The target is the urease accessory protein UreE from Viridibacillus.

Target sequence: MIIEEIVTNLEQMNPNDIKKRHMEKVYLESAHLMKRIQRVKTDHGNELGIRLKAPRDLVAGDVLYMDENNMIVIDVLSDDLLVISPRDIKEMGTIAHQLGNRHLPAQFEENDMLVQYDYLVEELLQELGIPFKREERKVKQAFRHIGHSHD

Starting binder: GEEEEAEQAAVIEEFLAALERSDPALARALRRMLEQYRAVSSDPRNRRRRRQMLKYMFQFMYFAYQQNQ

This is the structural model for those sequences.
């Protein structure tokens, strides 16, 4: 089976429509969400080809296949993250400056900045006294490297 | 001066409007920074503080721009 387009995303579905269907999952590392062309395997052992025609990344919860009784959905493996919680404008600007200087991709959730774990970033946060914690989390989308999104 | 600060705040507002479409969470963070800035009185005694706040917001805007490329 070759998947050329995403049907929908779980966030856009009614919970009852999700619950009535049997769910097969494709587990991907977050970095693989950027791969529009890849072979994947479901948790039931079924092999699929993904070959998206549209220029987009895969996202956690993307529905690859759906019929009346079944669905195949992308689930993302956990990343080891630094969850950074700047307290004020000074801390926010300071850490954004430092992350930018290191060319580190980041994501933002509510009041938190997320980066992949790096012991040098951890040491910097400790030195600056900026609140953070280290956690394993499933991100919704890939961390993209700045300046490498050509083509 | 005051005119330059007003122009800089307007630039931030324009960037924020565009950012809200592409990355709402990042836009919300910048909006909170802008609200903190606007809560500080324009009294001349606050001029250095207000300039520093603008600096931090522009540093954040550059970071936000990079994340959305």

All structures and binding outcomes here are computed predictions, not measurements.

## F58R and Q66M

Predicted engagement of the target intensifies with F58R and Q66M. Binder position 66, on helix 3, trades Gln against target Ile146 for the less polar Met against target His103, while position 58 makes no steady contact either way. Binder Tyr62 also gains contact with target His97 and a hydrogen bond to Asn101, which may explain the improvement. Both mutations enter the working design.

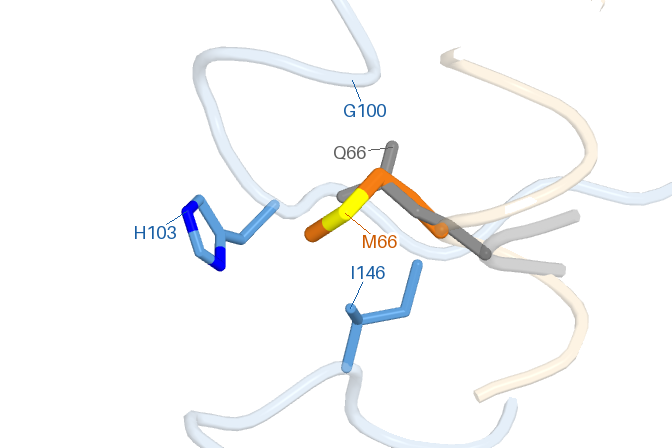
Q66M near target Gly100, His103 and Ile146, with the old side chain gray, the new one orange and target residues blue. Throughout, dashed lines are the polar contacts of just the one model drawn; the text goes by what most predictions agree on, which may be fewer bonds.

## Y56F and Q59N

Predicted affinity for the Y56F, Q59N variant drops sharply. In the working design, Tyr56 lies against target Ile89, Lys90 and Gly93, and Gln59 against Gly93 and His97. The variant removes a hydroxyl and shortens an amide side chain along this target helix, and it cannot be placed reliably.

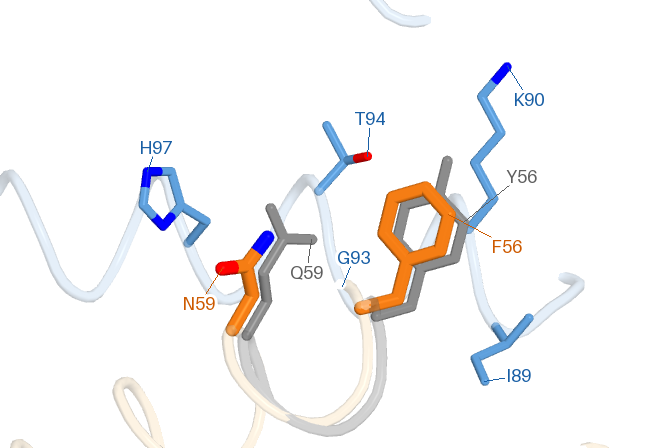
Y56F and Q59N with target Ile89, Lys90, Gly93 and His97.

## M53V and F63A

The M53V, F63A variant is expected to bind far worse, and its position is uncertain. Binder Met53 normally touches target Ile89, while Phe63 nestles among target Ala96, Leu99, Ala106 and Met113. Alanine would leave that hydrophobic site largely empty, though the shorter Val53 may also contribute.

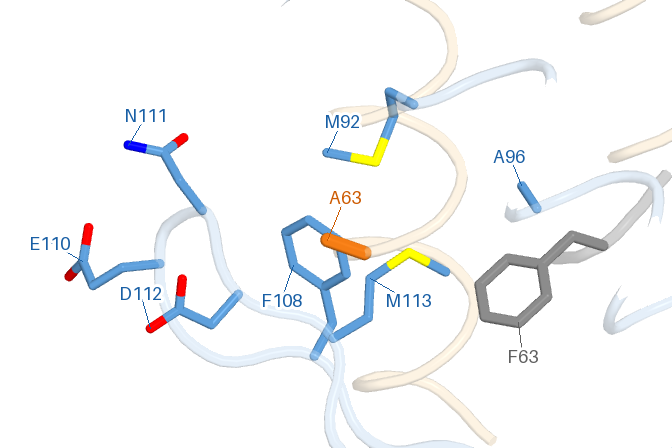
F63A laid onto the earlier pose, near target Ala96, Phe108 and Met113.

## M33L and Q36R

Modelled engagement falls steeply with M33L and Q36R, leaving no dependable structure. On binder helix 2, Met33 covers target Ile89 and Met92, and Gln36 grazes Ile89. Branched leucine may fit less well than flexible methionine, or a long, charged arginine may be awkward beside this greasy patch.

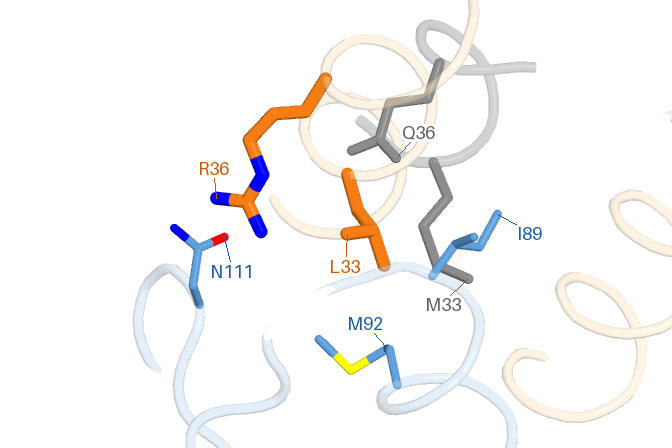
M33L and Q36R laid onto the earlier pose, near target Ile89, Met92 and Asn111.

## A25V and Q67Y

Predicted affinity goes far down with A25V and Q67Y. Binder Val25 still touches target Phe108. Binder Gln67 hydrogen-bonds to the backbone of target Leu104 and Ala106 and rests against Pro105, whereas tyrosine keeps only the Ala106 interactions, a plausible cost. Binder Arg32 loses its bond to target Asn111, and new salt bridges from Arg28 and Arg32 to target Glu110 do not rescue the variant.

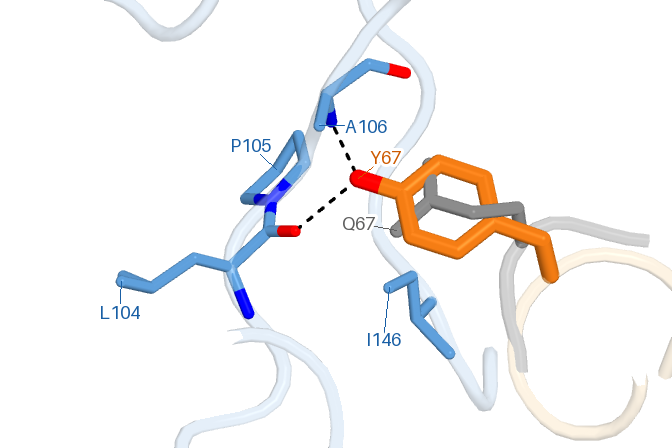
Q67Y beside target Leu104, Pro105 and Ala106.

## L26Q and Q52E

The L26Q, Q52E variant is predicted to bind better. Binder Gln26 meets target Phe108 as leucine did, and position 52 has no lasting contact before or after. Binder Phe63 now reaches Phe108 too, while Ala25 eases away from it and Gln67 lies less closely against target Ala106. These small shifts do not clearly explain the gain. Both mutations join the working design.

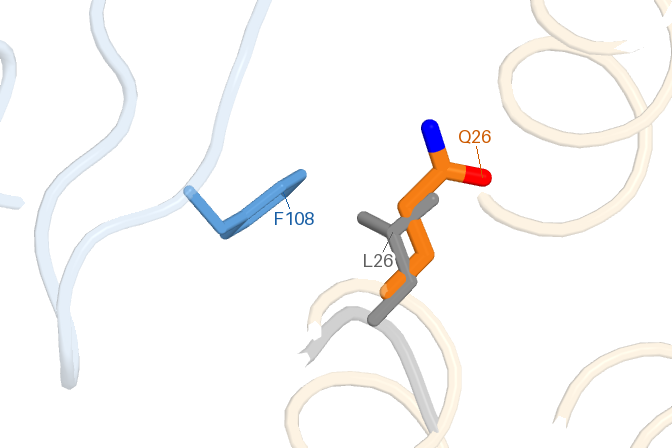
L26Q beside target Phe108.

## S41P and Y56F

Computed engagement weakens greatly with S41P and Y56F. Binder Phe56 keeps tyrosine's contacts with target Ile89, Lys90 and Gly93, and loop position 41 stays out of the interface. The contacts leave the loss unexplained: the missing hydroxyl may matter, or proline may strain the binder's loop.

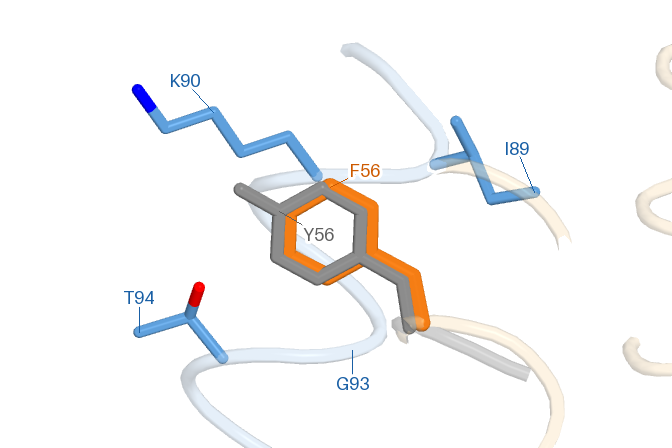
Y56F with target Ile89, Lys90, Gly93 and Thr94.

## V11A and Q36E

Predicted affinity stays about the same with V11A and Q36E. Binder position 11, on helix 1, makes no steady target contact. Where Gln36 only brushed target Ile89, Glu36 rests against it and hydrogen-bonds to its backbone, and binder Met57 also touches Ile89. The extra contacts bring no clear benefit, so neither mutation is kept.

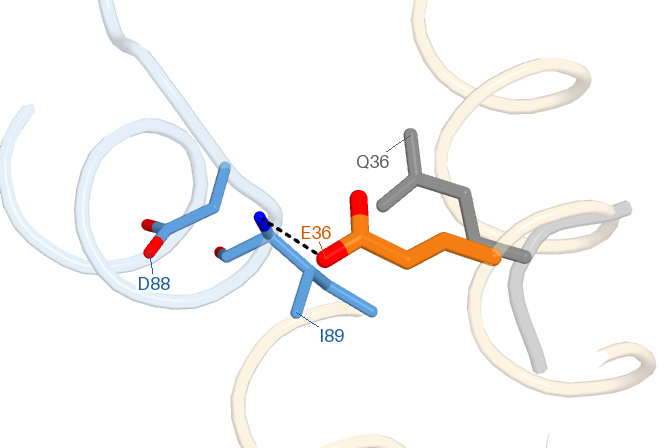
Q36E beside target Asp88 and Ile89.

## R38A and Y56F

The R38A, Y56F variant is expected to bind much worse and has no reliable placement. Binder Arg38 has no steady target contact to lose, so suspicion falls on removing the Tyr56 hydroxyl near target Lys90. An effect of R38A on the binder's own fold remains possible.

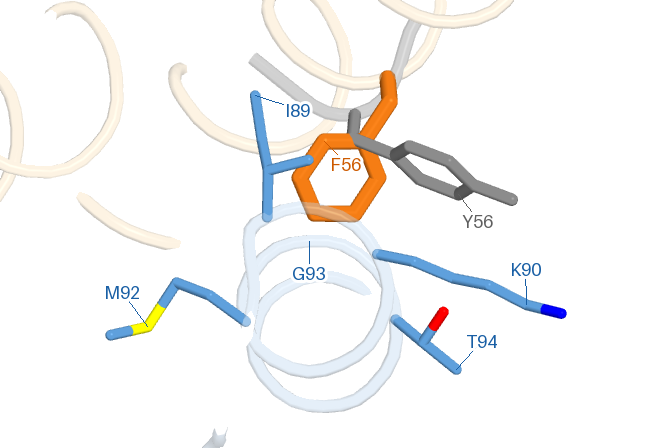
Y56F laid onto the earlier pose, near target Ile89, Lys90 and Gly93.

## Y56F and Q59N revisited

Modelled engagement again drops steeply with Y56F and Q59N, now in a binder carrying Gln26 and Glu52, and the arrangement is again uncertain. Those two residues apparently cannot offset changing the side chains that cover the target helix from Ile89 to His97.

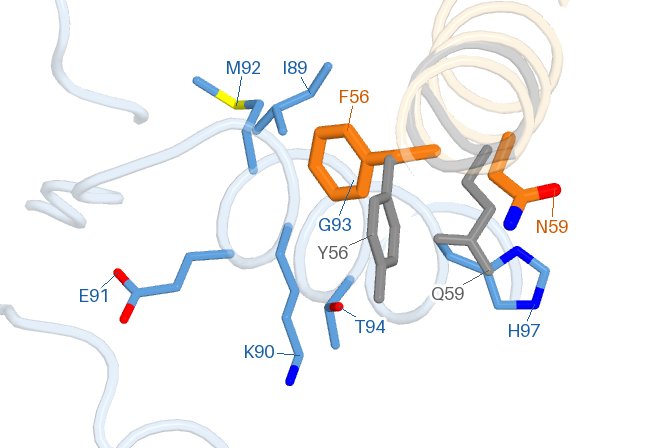
Y56F and Q59N laid onto the earlier pose, near target Ile89, Lys90, Gly93 and His97.

## Q26N and Q67F

Predicted affinity plunges with Q26N and Q67F, and no trustworthy complex emerges. Asparagine shortens the binder side chain facing target Phe108. Phenylalanine has no polar group to reproduce binder Gln67's hydrogen bonds to the backbone of target Leu104 and Ala106, a likely cause of at least part of the loss.

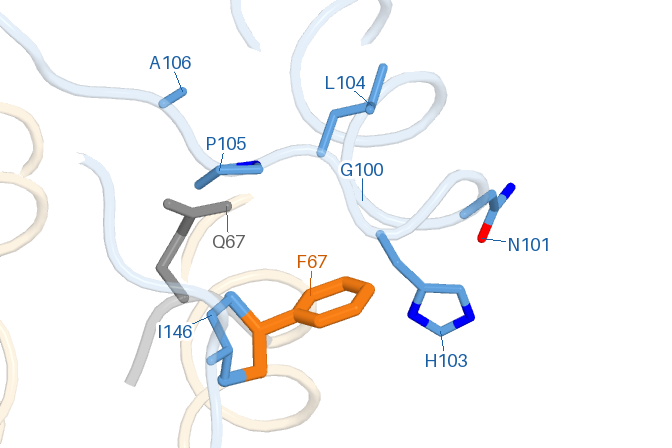
Q67F beside target Leu104, Pro105 and Ala106.

## Q59Y and M66L

The Q59Y, M66L variant is predicted to bind worse. Binder Tyr59 keeps glutamine's contacts with target Gly93 and His97. Leu66 sits against target Gly100 and Ile146, where Met66 lightly touched Gly100 and His103. Nearby, binder Tyr62 loses its contacts with target Gly100 and Asn101, including the hydrogen bond, which may account for the decline.

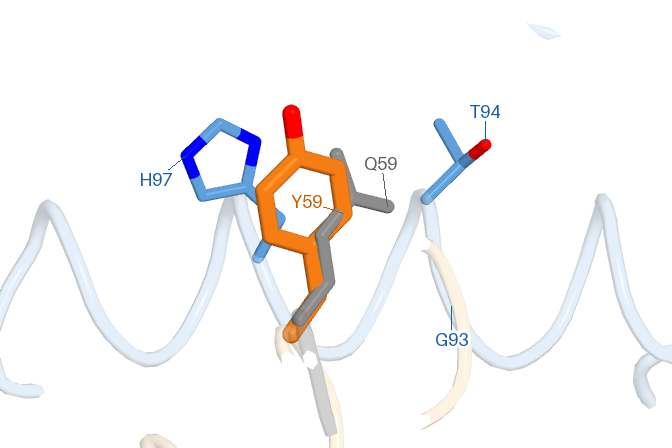
Q59Y with target Gly93, Thr94 and His97.

## Y56F and F60R

Computed engagement falls heavily with Y56F and F60R, and the binder cannot be positioned with confidence. Its Phe60 ordinarily lies against target Met92 and Phe108, where arginine would put a charge among nonpolar groups. Since Y56F accompanies other large losses, arginine's share is unknown.

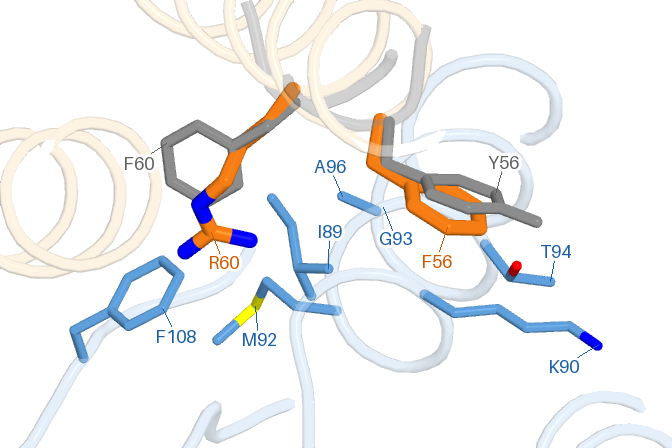
Y56F and F60R laid onto the earlier pose, near target Ile89, Met92 and Phe108.

## F60W and Q67W

Predicted affinity goes far down with F60W and Q67W, leaving the complex ill defined. Tryptophan may be too bulky for binder Phe60's place against target Met92 and Phe108. At binder position 67, its ring cannot both donate and accept hydrogen bonds to the target backbone as glutamine's amide can.

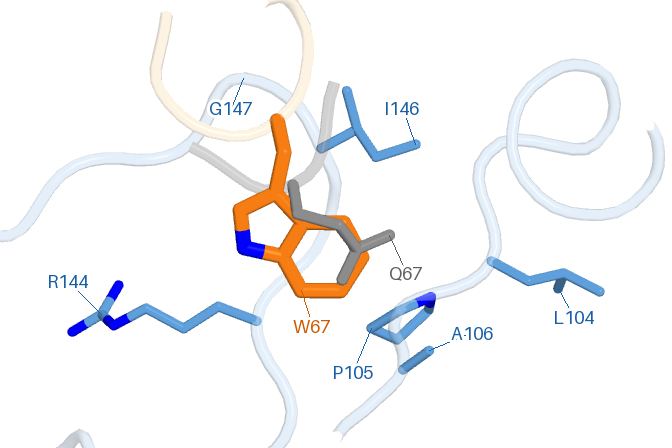
Q67W beside target Leu104, Pro105, Ala106 and Ile146.

## F60Y and Q69M

The F60Y, Q69M variant is expected to bind worse. Binder Tyr60 adds target Ala96 and Met113 to phenylalanine's contacts, and the terminal Met69 skims target His148, where glutamine had no steady partner. However, binder Ala29 leaves target Phe108, and Tyr62 loses target Gly100 and its bond to Asn101. Accommodating a hydroxyl in the hydrophobic center may unsettle these neighbors.

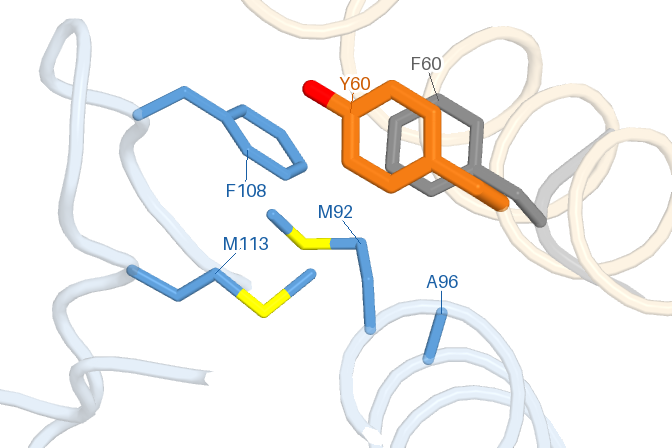
F60Y among target Met92, Ala96, Phe108 and Met113.

## Q59Y and M66Y

Modelled engagement wanes sharply with Q59Y and M66Y, and the binder's placement is doubtful. Tyr59 kept its contacts with target Gly93 and His97 when paired with Leu66, at a smaller overall cost. That suggests a rigid ring at binder position 66 suits the space by target Gly100 and His103 poorly.

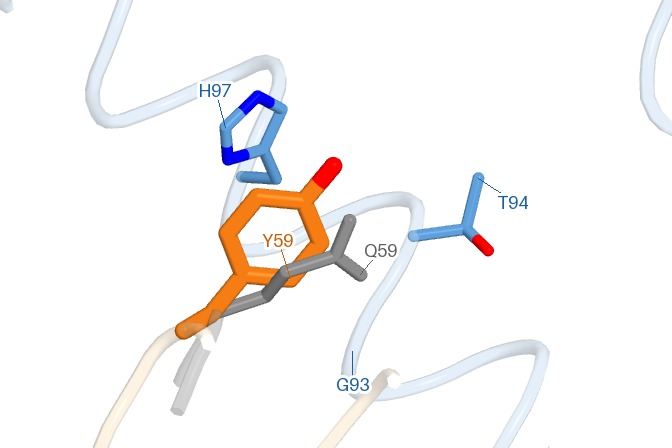
Q59Y laid onto the earlier pose, near target Gly93, Thr94 and His97.

## A25F and Q26N

Predicted affinity drops steeply with A25F and Q26N. Binder Phe25 only grazes target Phe108, as alanine did, and brushes target Gln141. Asn26 still touches Phe108, but binder Phe63 no longer does. Either mutation may disturb the fit around that ring, though the contacts change little for so large a loss.

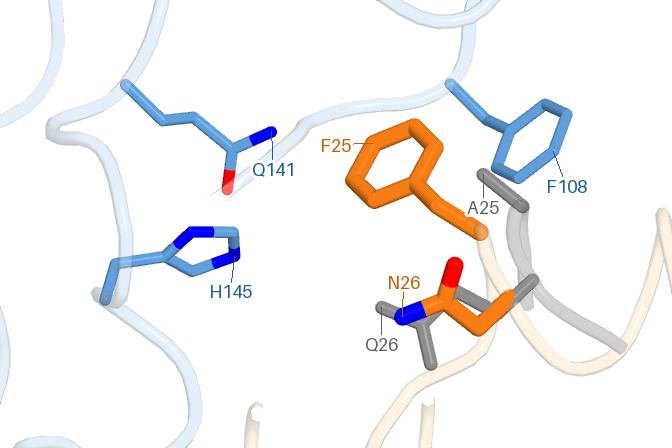
A25F and Q26N near target Phe108, Gln141 and His145.

## F60L and M66T

The F60L, M66T variant is predicted to bind far worse. Binder Leu60 keeps target Phe108 but loses Met92, suggesting that it is too small to span both. Thr66 meets target Gly100 but not His103, and binder Tyr62 no longer lies against target Asn101. Threonine's weak preference for helices could add to the cost.

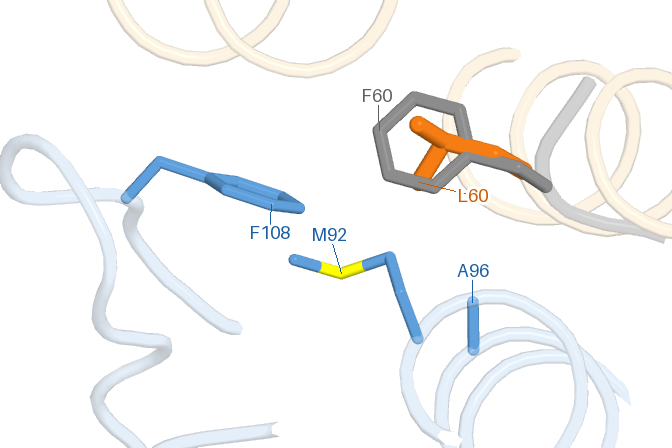
F60L with target Met92, Ala96 and Phe108.

## Y56E and Q59N

Computed engagement declines steeply with Y56E and Q59N, with no reliable structure. Glutamate could in principle pair with target Lys90, but it gives up the ring with which binder Tyr56 covers target Ile89 and Gly93. Asn59 may also fall short of target His97.

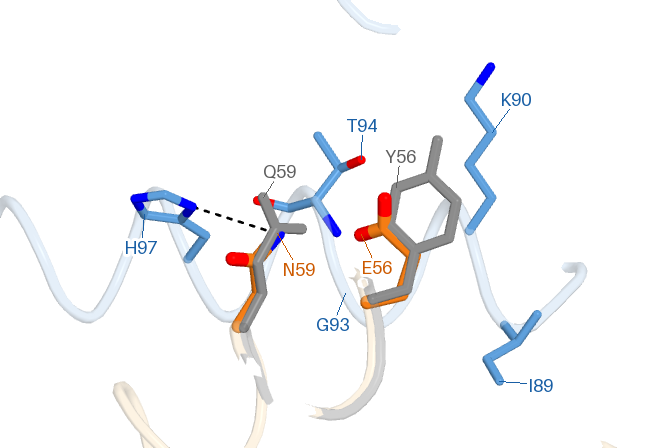
Y56E and Q59N with target Ile89, Lys90, Gly93 and His97.

## What the predictions favor

The best design carries L26Q, Q52E, F58R and Q66M. It is predicted to bind better than the starting binder, with a confidently modelled interface.

Final binder: GEEEEAEQAAVIEEFLAALERSDPAQARALRRMLEQYRAVSSDPRNRRRRREMLKYMRQFMYFAYMQNQ

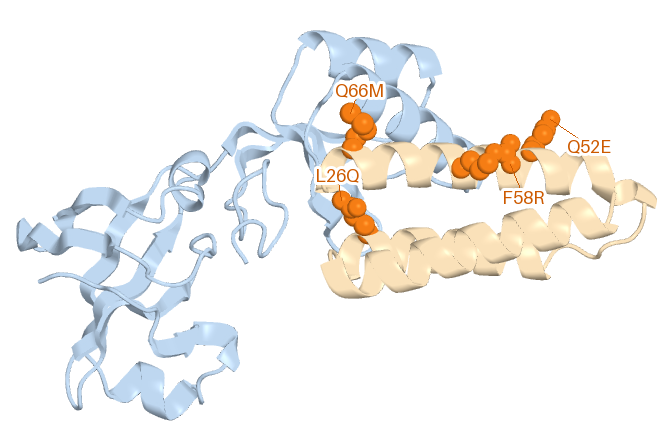
The final complex, with the target pale blue, the binder pale orange and side chains that differ from the start as orange spheres.

The predictions favor a closely fitted hydrophobic center. Binder Phe60 spans target Met92 and Phe108, and Phe63 fills the site formed by target Ala96, Leu99, Ala106, Phe108 and Met113. Binder Met33 and Met53 cover target Ile89, while Gln26 and the small Ala29 flank target Phe108.

Around that center, they favor side chains that combine reach with polar ends. Binder Tyr56 and Gln59 line the target helix from Ile89 to His97. Binder Tyr62 hydrogen-bonds to target Asn101, Arg32 to target Asn111, and Gln67 to the backbone of target Leu104 and Ala106. Flexible methionine is the favored residue at binder position 66.

Every mutation comes paired, so individual preferences remain inferences. On that basis, the predictions argue against replacing binder Tyr56, Phe60 or Phe63, putting an aromatic ring at 67, enlarging Ala25, or shortening Gln26 or Gln59. They also argue against adding contacts at the expense of Tyr62's hold on target Asn101.